Client: The target is phosphoribosyl-AMP cyclohydrolase from Actinomycetota: MNELEEGTRLTLDFDKLAGVAATGARVVPVVLQDAGSGEVLFIGYANDQALKATLEERIAVLWSTSRNELWRKGATSGDVLALVDVRVNCEQNSLLYLVDRTTGGACHTNLPSGEARPTCYYRSVTDETTLRHLLQ

The starting nanobody is: EVQLVESGGGLVQPGGSLTLSCAASGFTVSDYYMAWYRQAPGKKRELVAGIFSDGYTFYMDSVKGRFTISRDNAKNSVYLQMNSLRAEDTAVYYCAATSLGSIPKRYWGQGTLVTVSS

Modelled complex:
Amino acid sequence: MNELEEGTRLTLDFDKLAGVAATGARVVPVVLQDAGSGEVLFIGYANDQALKATLEERIAVLWSTSRNELWRKGATSGDVLALVDVRVNCEQNSLLYLVDRTTGGACHTNLPSGEARPTCYYRSVTDETTLRHLLQ
Amino acid sequence: EVQLVESGGGLVQPGGSLTLSCAASGFTVSDYYMAWYRQAPGKKRELVAGIFSDGYTFYMDSVKGRFTISRDNAKNSVYLQMNSLRAEDTAVYYCAATSLGSIPKRYWGQGTLVTVSS
Repeated sequence: MNELEEGTRLTLDFDKLAGVAATGARVVPVVLQDAGSGEVLFIGYANDQALKATLEERIAVLWSTSRNELWRKGATSGDVLALVDVRVNCEQNSLLYLVDRTTGGACHTNLPSGEARPTCYYRSVTDETTLRHLLQ
Repeated sequence: EVQLVESGGGLVQPGGSLTLSCAASGFTVSDYYMAWYRQAPGKKRELVAGIFSDGYTFYMDSVKGRFTISRDNAKNSVYLQMNSLRAEDTAVYYCAATSLGSIPKRYWGQGTLVTVSS
């Protein structure tokens, strides 16, 4: 069991963005949302290269800040996120990808059934140190 | 009122072909993201194919080359041509329309059963 992904202790990585900034990465955050249900799936990052690929390929393409490369979500598994629309916020410092989930999953973690979780937001913060798993 | 009515389902032998139809009313199909989904017994509903307002089409990997989604704007209808059918294609097939206003909304048809069996 991966304690970070499956545990009930809140251990937010407040150093993530400082680490990304130290590399000089030029990215904006991207929210991914299911176009049918309105469910928020996960957050990622995109640079200009990732956005161009997203518009050209009509699938969600992100930038992996840890691998410093394009990330085509689900490309190897066949669970790509079909791109329905791309929107920006008012100050143009974040993106919204409205997507259709080809297999119903969106997260690299799995439900107890073995199926991919439909969202990466499957734990609720109940206090400063504690997470509770949601039934979905 | 938005309505979607599927037809064309039935029993077909493996390797056979079938055409599903989705007649739409209450909106113009070319203004919406139109898609076919399917749900086999005990399984989650999954996206099969989609057609965007600009005509771009998308397919799940397992149906690429066998299924074709199309749209007839004069009849306000969407079709799914299914060729080389396999047992695993057995499912209830649903037509769906997604509006992309400020708050996205999806509408579903009643479904049509496709059974692939000898």

Consultant: All structures and outcomes here come from comparing computed models of the interface, not from measurement.

Client: What does Y33K+F52I do to the binder?

Consultant: Predicted binding is reduced. In the parent, Y33 in CDR1 rests against target V84 and D100 and hydrogen-bonds to D100, while F52 in CDR2 covers target L83 and V84. The mutant cannot be placed reliably, so its contacts are unknown and neither edit can be blamed alone.

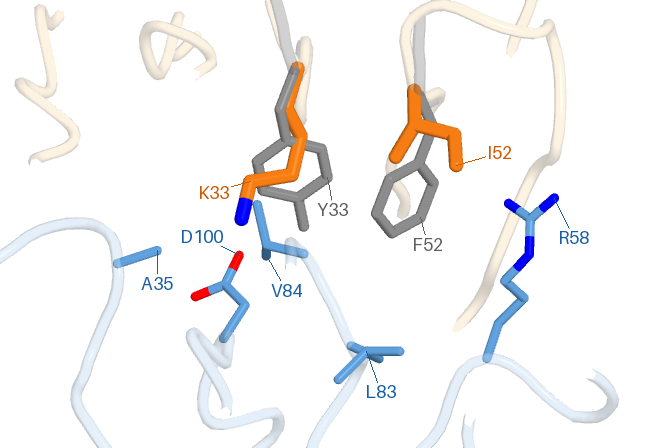
Y33K+F52I overlaid on the parent's pose, with old side chains gray, new ones orange and target residues, including L83, V84 and D100, blue. Only one of the repeated predictions is pictured each time, with dashes for its possible hydrogen bonds; the description keeps to bonds found in a majority of the models.

Client: And Y33D+R106W?

Consultant: The modelled interface deteriorates. The parent's R106, in CDR3, touches target G36 and forms a salt bridge with target D100. The new pose is uncertain, but removing a positive charge and adding a negative one near that aspartate is plausibly unfavorable.

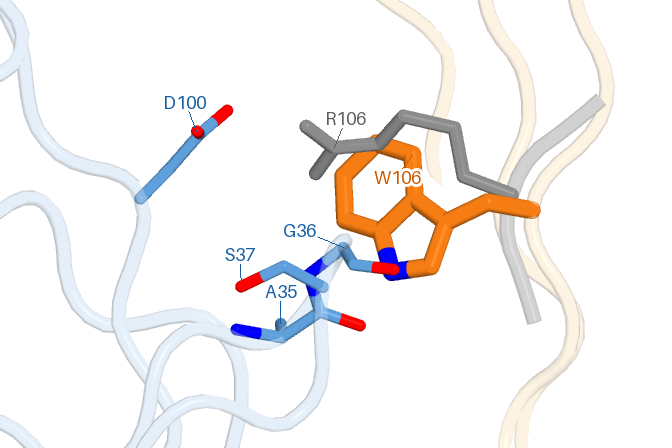
R106W overlaid on the parent's pose, near target A35, G36, S37 and D100.

Client: What about S102A+R106H, both in CDR3?

Consultant: This mutant has reduced predicted binding and no dependable pose. Binder S102 only grazes target R87, so the likelier cost is at 106, where a shorter, mostly neutral histidine would struggle to keep the salt bridge.

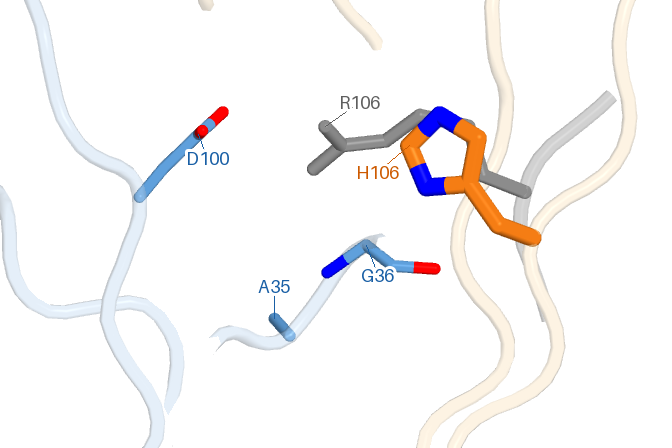
R106H beside target A35, G36 and D100.

Client: How does R106Y fare alone?

Consultant: It reduces predicted binding. The mutant's placement is unclear, but this single edit suggests that an aromatic ring cannot replace arginine's charge opposite target D100.

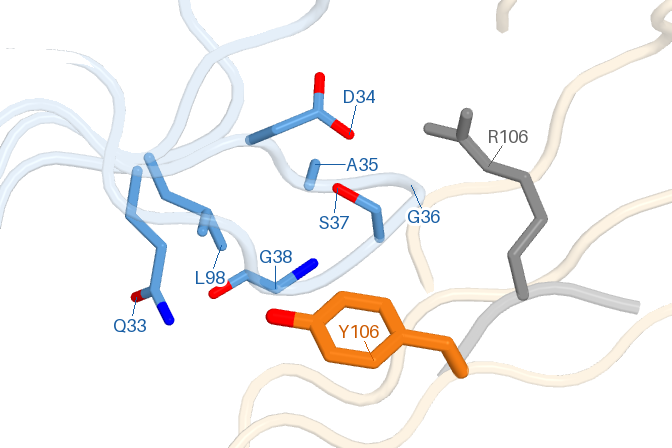
R106Y with target Q33 through G38 and L98.

Client: What happens with Y33A+F58Y?

Consultant: The modelled interface deteriorates, leaving no trustworthy pose. Alanine removes the ring and hydroxyl that meet target V84 and D100. Binder F58, in CDR2, lies against target V80, A82 and T102, a largely nonpolar patch that may not welcome a hydroxyl. Either edit could be responsible.

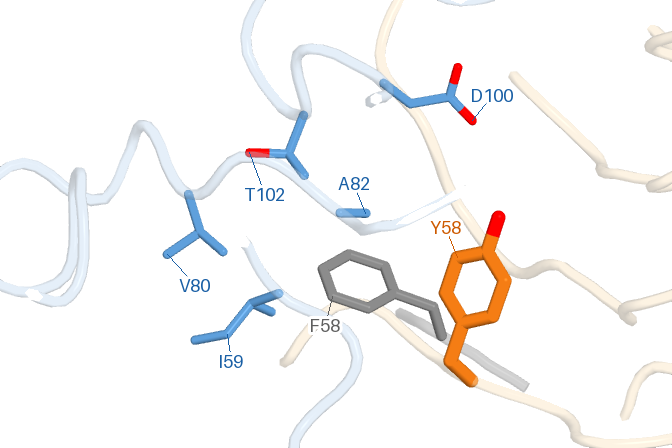
F58Y among target I59, V80, A82, D100 and T102.

Client: And F58L+P104L?

Consultant: Predicted binding is reduced. Leucine replaces both the flat ring at binder position 58 and the rigid CDR3 proline that leans on target L98. Poorer packing or a looser loop could explain it, though the mutant's geometry is too uncertain to tell.

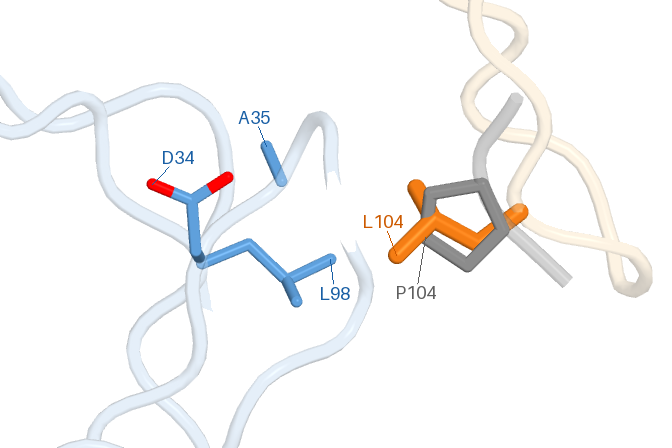
P104L near target D34, A35 and L98.

Client: What does Y33G do by itself?

Consultant: It reduces predicted binding, and no convincing pose emerges. Glycine has no side chain to cover target V84 or bond to target D100, and it adds flexibility, so the tyrosine seems to matter in its own right.

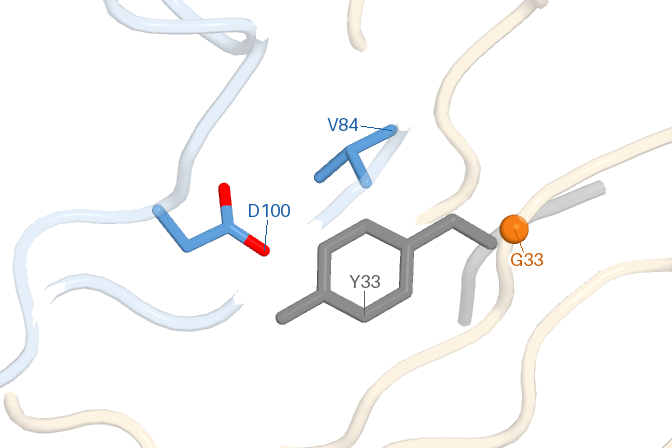
Y33G opposite target V84 and D100.

Client: How about F52N?

Consultant: The modelled interface improves greatly, and this mutant becomes the parent. Where phenylalanine simply lay against target L83 and V84, asparagine hydrogen-bonds to the V84 backbone. Binder F58 also gains contact with target I59. A small polar side chain apparently suits this strand's exposed backbone and may let CDR2 settle closer.

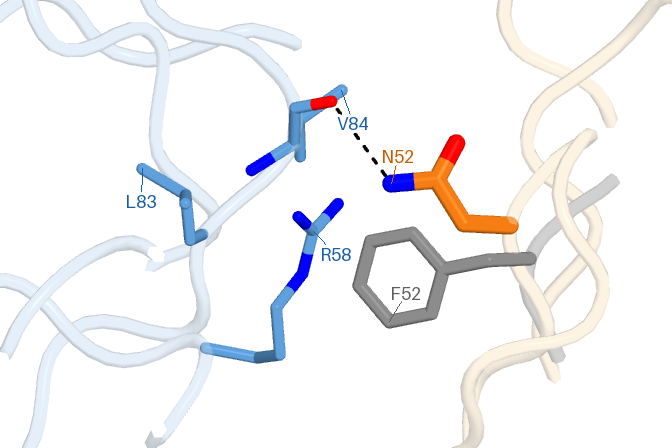
F52N beside target R58, L83 and V84.

Client: What does R106V do on that parent?

Consultant: Predicted binding is sharply reduced, with no reliable placement. Valine is short and uncharged, so it cannot reproduce arginine's salt bridge to target D100 and may also fall short of target G36.

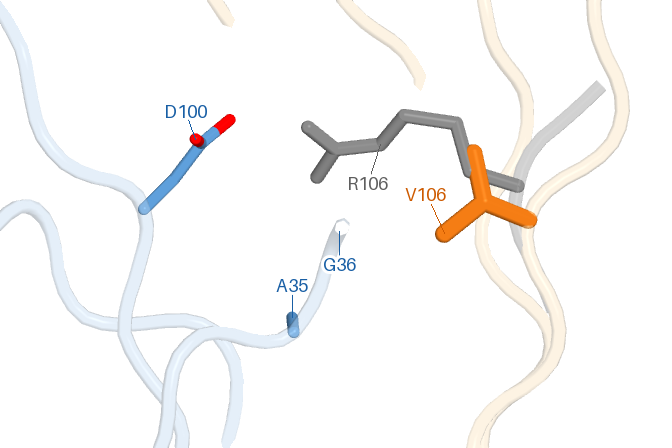
R106V with target A35, G36 and D100.

Client: And Y56G+L100Y?

Consultant: Predicted binding is improved, so both edits carry forward. In CDR2, Y56 lay against target R58, which glycine hardly reaches. In CDR3, Y100 keeps leucine's backbone hydrogen bond to target R87 and spreads its ring over target V84 and D85. Binder N52 loses its bond to the V84 backbone. The added packing may help, but this pair does not separate the two edits.

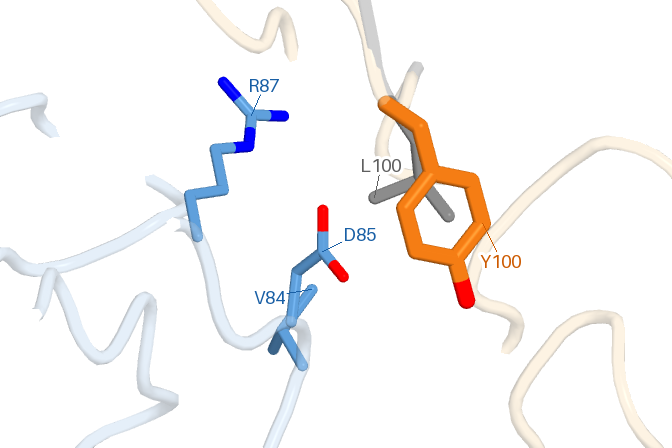
L100Y against target V84, D85 and R87.

Client: What comes of Y33R+N52Y?

Consultant: The modelled interface deteriorates. R33 makes a salt bridge with target D100 but gives up tyrosine's packing. Y52 keeps the hydrogen bond that N52 now makes to the target L83 backbone, and presses against target R58, L83 and V84. Meanwhile, the binder's framework residues Y37 and L47 lose packing against D100, and L47 loses a backbone hydrogen bond with target T102. The new side chains may nudge the framework away.

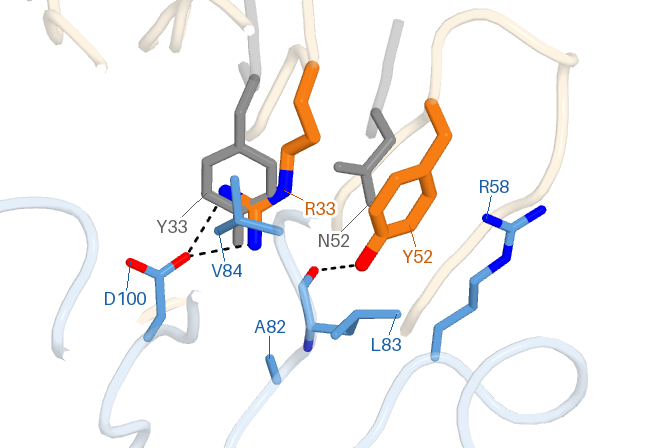
Y33R+N52Y with target R58, A82, L83, V84 and D100.

Client: What about G56V?

Consultant: Predicted binding is reduced. Valine restores contact with target R58, but binder Y33 loses its hydrogen bond and packing with target D100, and binder N52 loses its bond to the target L83 backbone. A branched side chain here may shift the loop at its neighbors' expense.

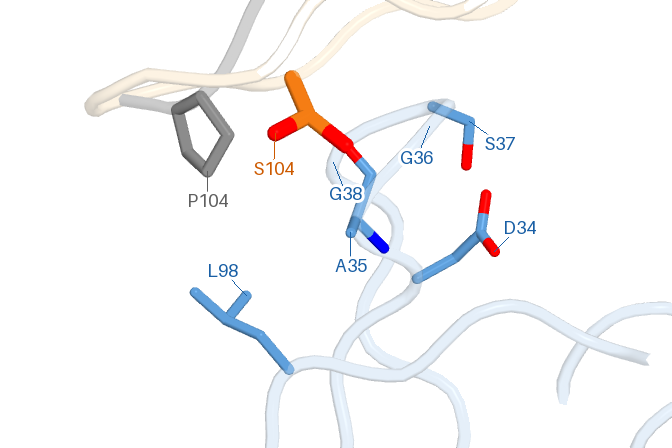
G56V, next to the subject of a neighboring comparison, is not drawn here.

Client: Before going on, how does Y33D+P104S compare with the same parent?

Consultant: The modelled interface deteriorates severely, and the pose is unresolved. Aspartate at binder position 33 would face the like-charged target D100, while serine removes the proline that rests on target L98. Repulsion and a looser CDR3 could both contribute.

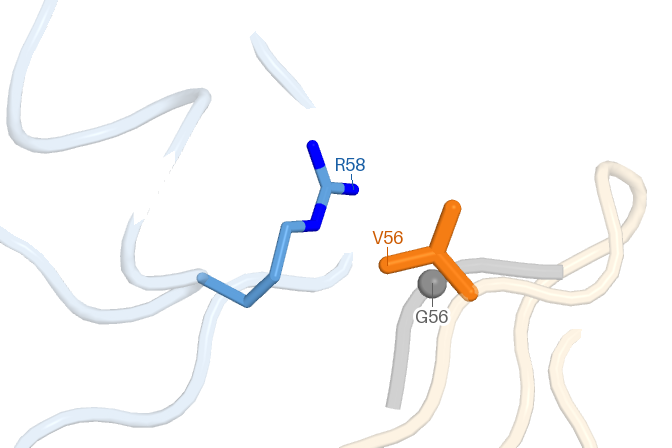
G56V beside target R58.

Client: And the reversal Y100L?

Consultant: Predicted binding is essentially unchanged, and the parent keeps Y100. Leucine retains the backbone bond to target R87 but loses the packing on target V84 and D85. Binder Y33 loses packing against target D100, while binder N52 gains hydrogen bonds to target R58 and the V84 backbone, perhaps compensating. This suggests that Y56G supplied most of the earlier pair's benefit.

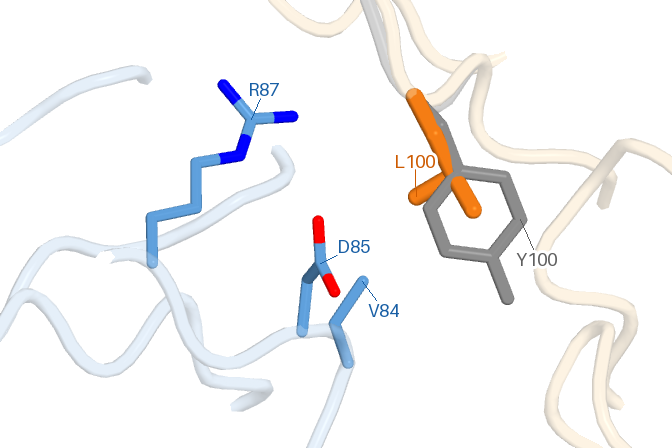
Y100L near target V84, D85 and R87.

Client: What does S99D+S102R do in CDR3?

Consultant: The modelled interface improves, and both edits are kept. Binder position 99 has no steady target contact before or after. Whereas S102 only brushed target R87, R102 hydrogen-bonds to it through its own backbone. Packing is lost between binder Y33, P104 and R106 and target D100, L98 and G36, respectively. The loop may be rearranging, but the contacts do not fully explain the gain, and neither edit can take sole credit.

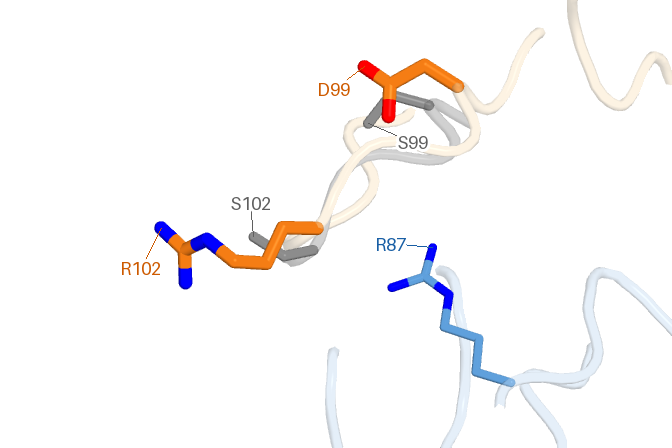
S99D+S102R with target R87.

Client: Which design comes out best overall?

Consultant: The one carrying F52N+Y56G+S99D+L100Y+S102R. Its predicted binding is greatly improved over the start, and its interface is modelled with confidence: EVQLVESGGGLVQPGGSLTLSCAASGFTVSDYYMAWYRQAPGKKRELVAGINSDGGTFYMDSVKGRFTISRDNAKNSVYLQMNSLRAEDTAVYYCAATDYGRIPKRYWGQGTLVTVSS

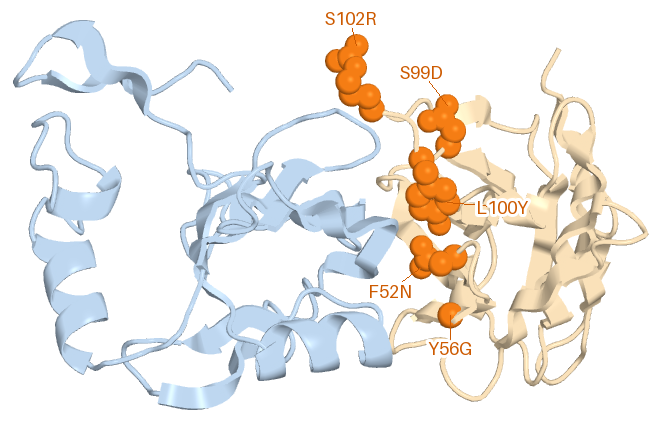
The final complex, with the target pale blue, the binder pale orange and side chains that differ from the start as orange spheres.

Client: So what does this target want from a binder?

Consultant: The predictions favor surrounding target D100 with hydrogen bonds from binder Y33 and Y37 and a salt bridge from binder R106. In CDR2, they favor a small polar asparagine at 52 for the target's strand backbone, glycine at 56, and F58 against target I59, V80, A82 and T102. Binder residues 100 to 102 hold target R87 through their backbones, with tyrosine or leucine serving at 100, and D99 with R102 favored as a pair. Binder K44 and D54 form salt bridges with target E115 and R58, and binder L47 meets target D100 and T102, though no mutant tests these three.

The predictions argue against replacing binder Y33 or R106, and against bulk at 52 or 56. An added local contact can come with losses elsewhere, so each edit is best judged across the whole interface.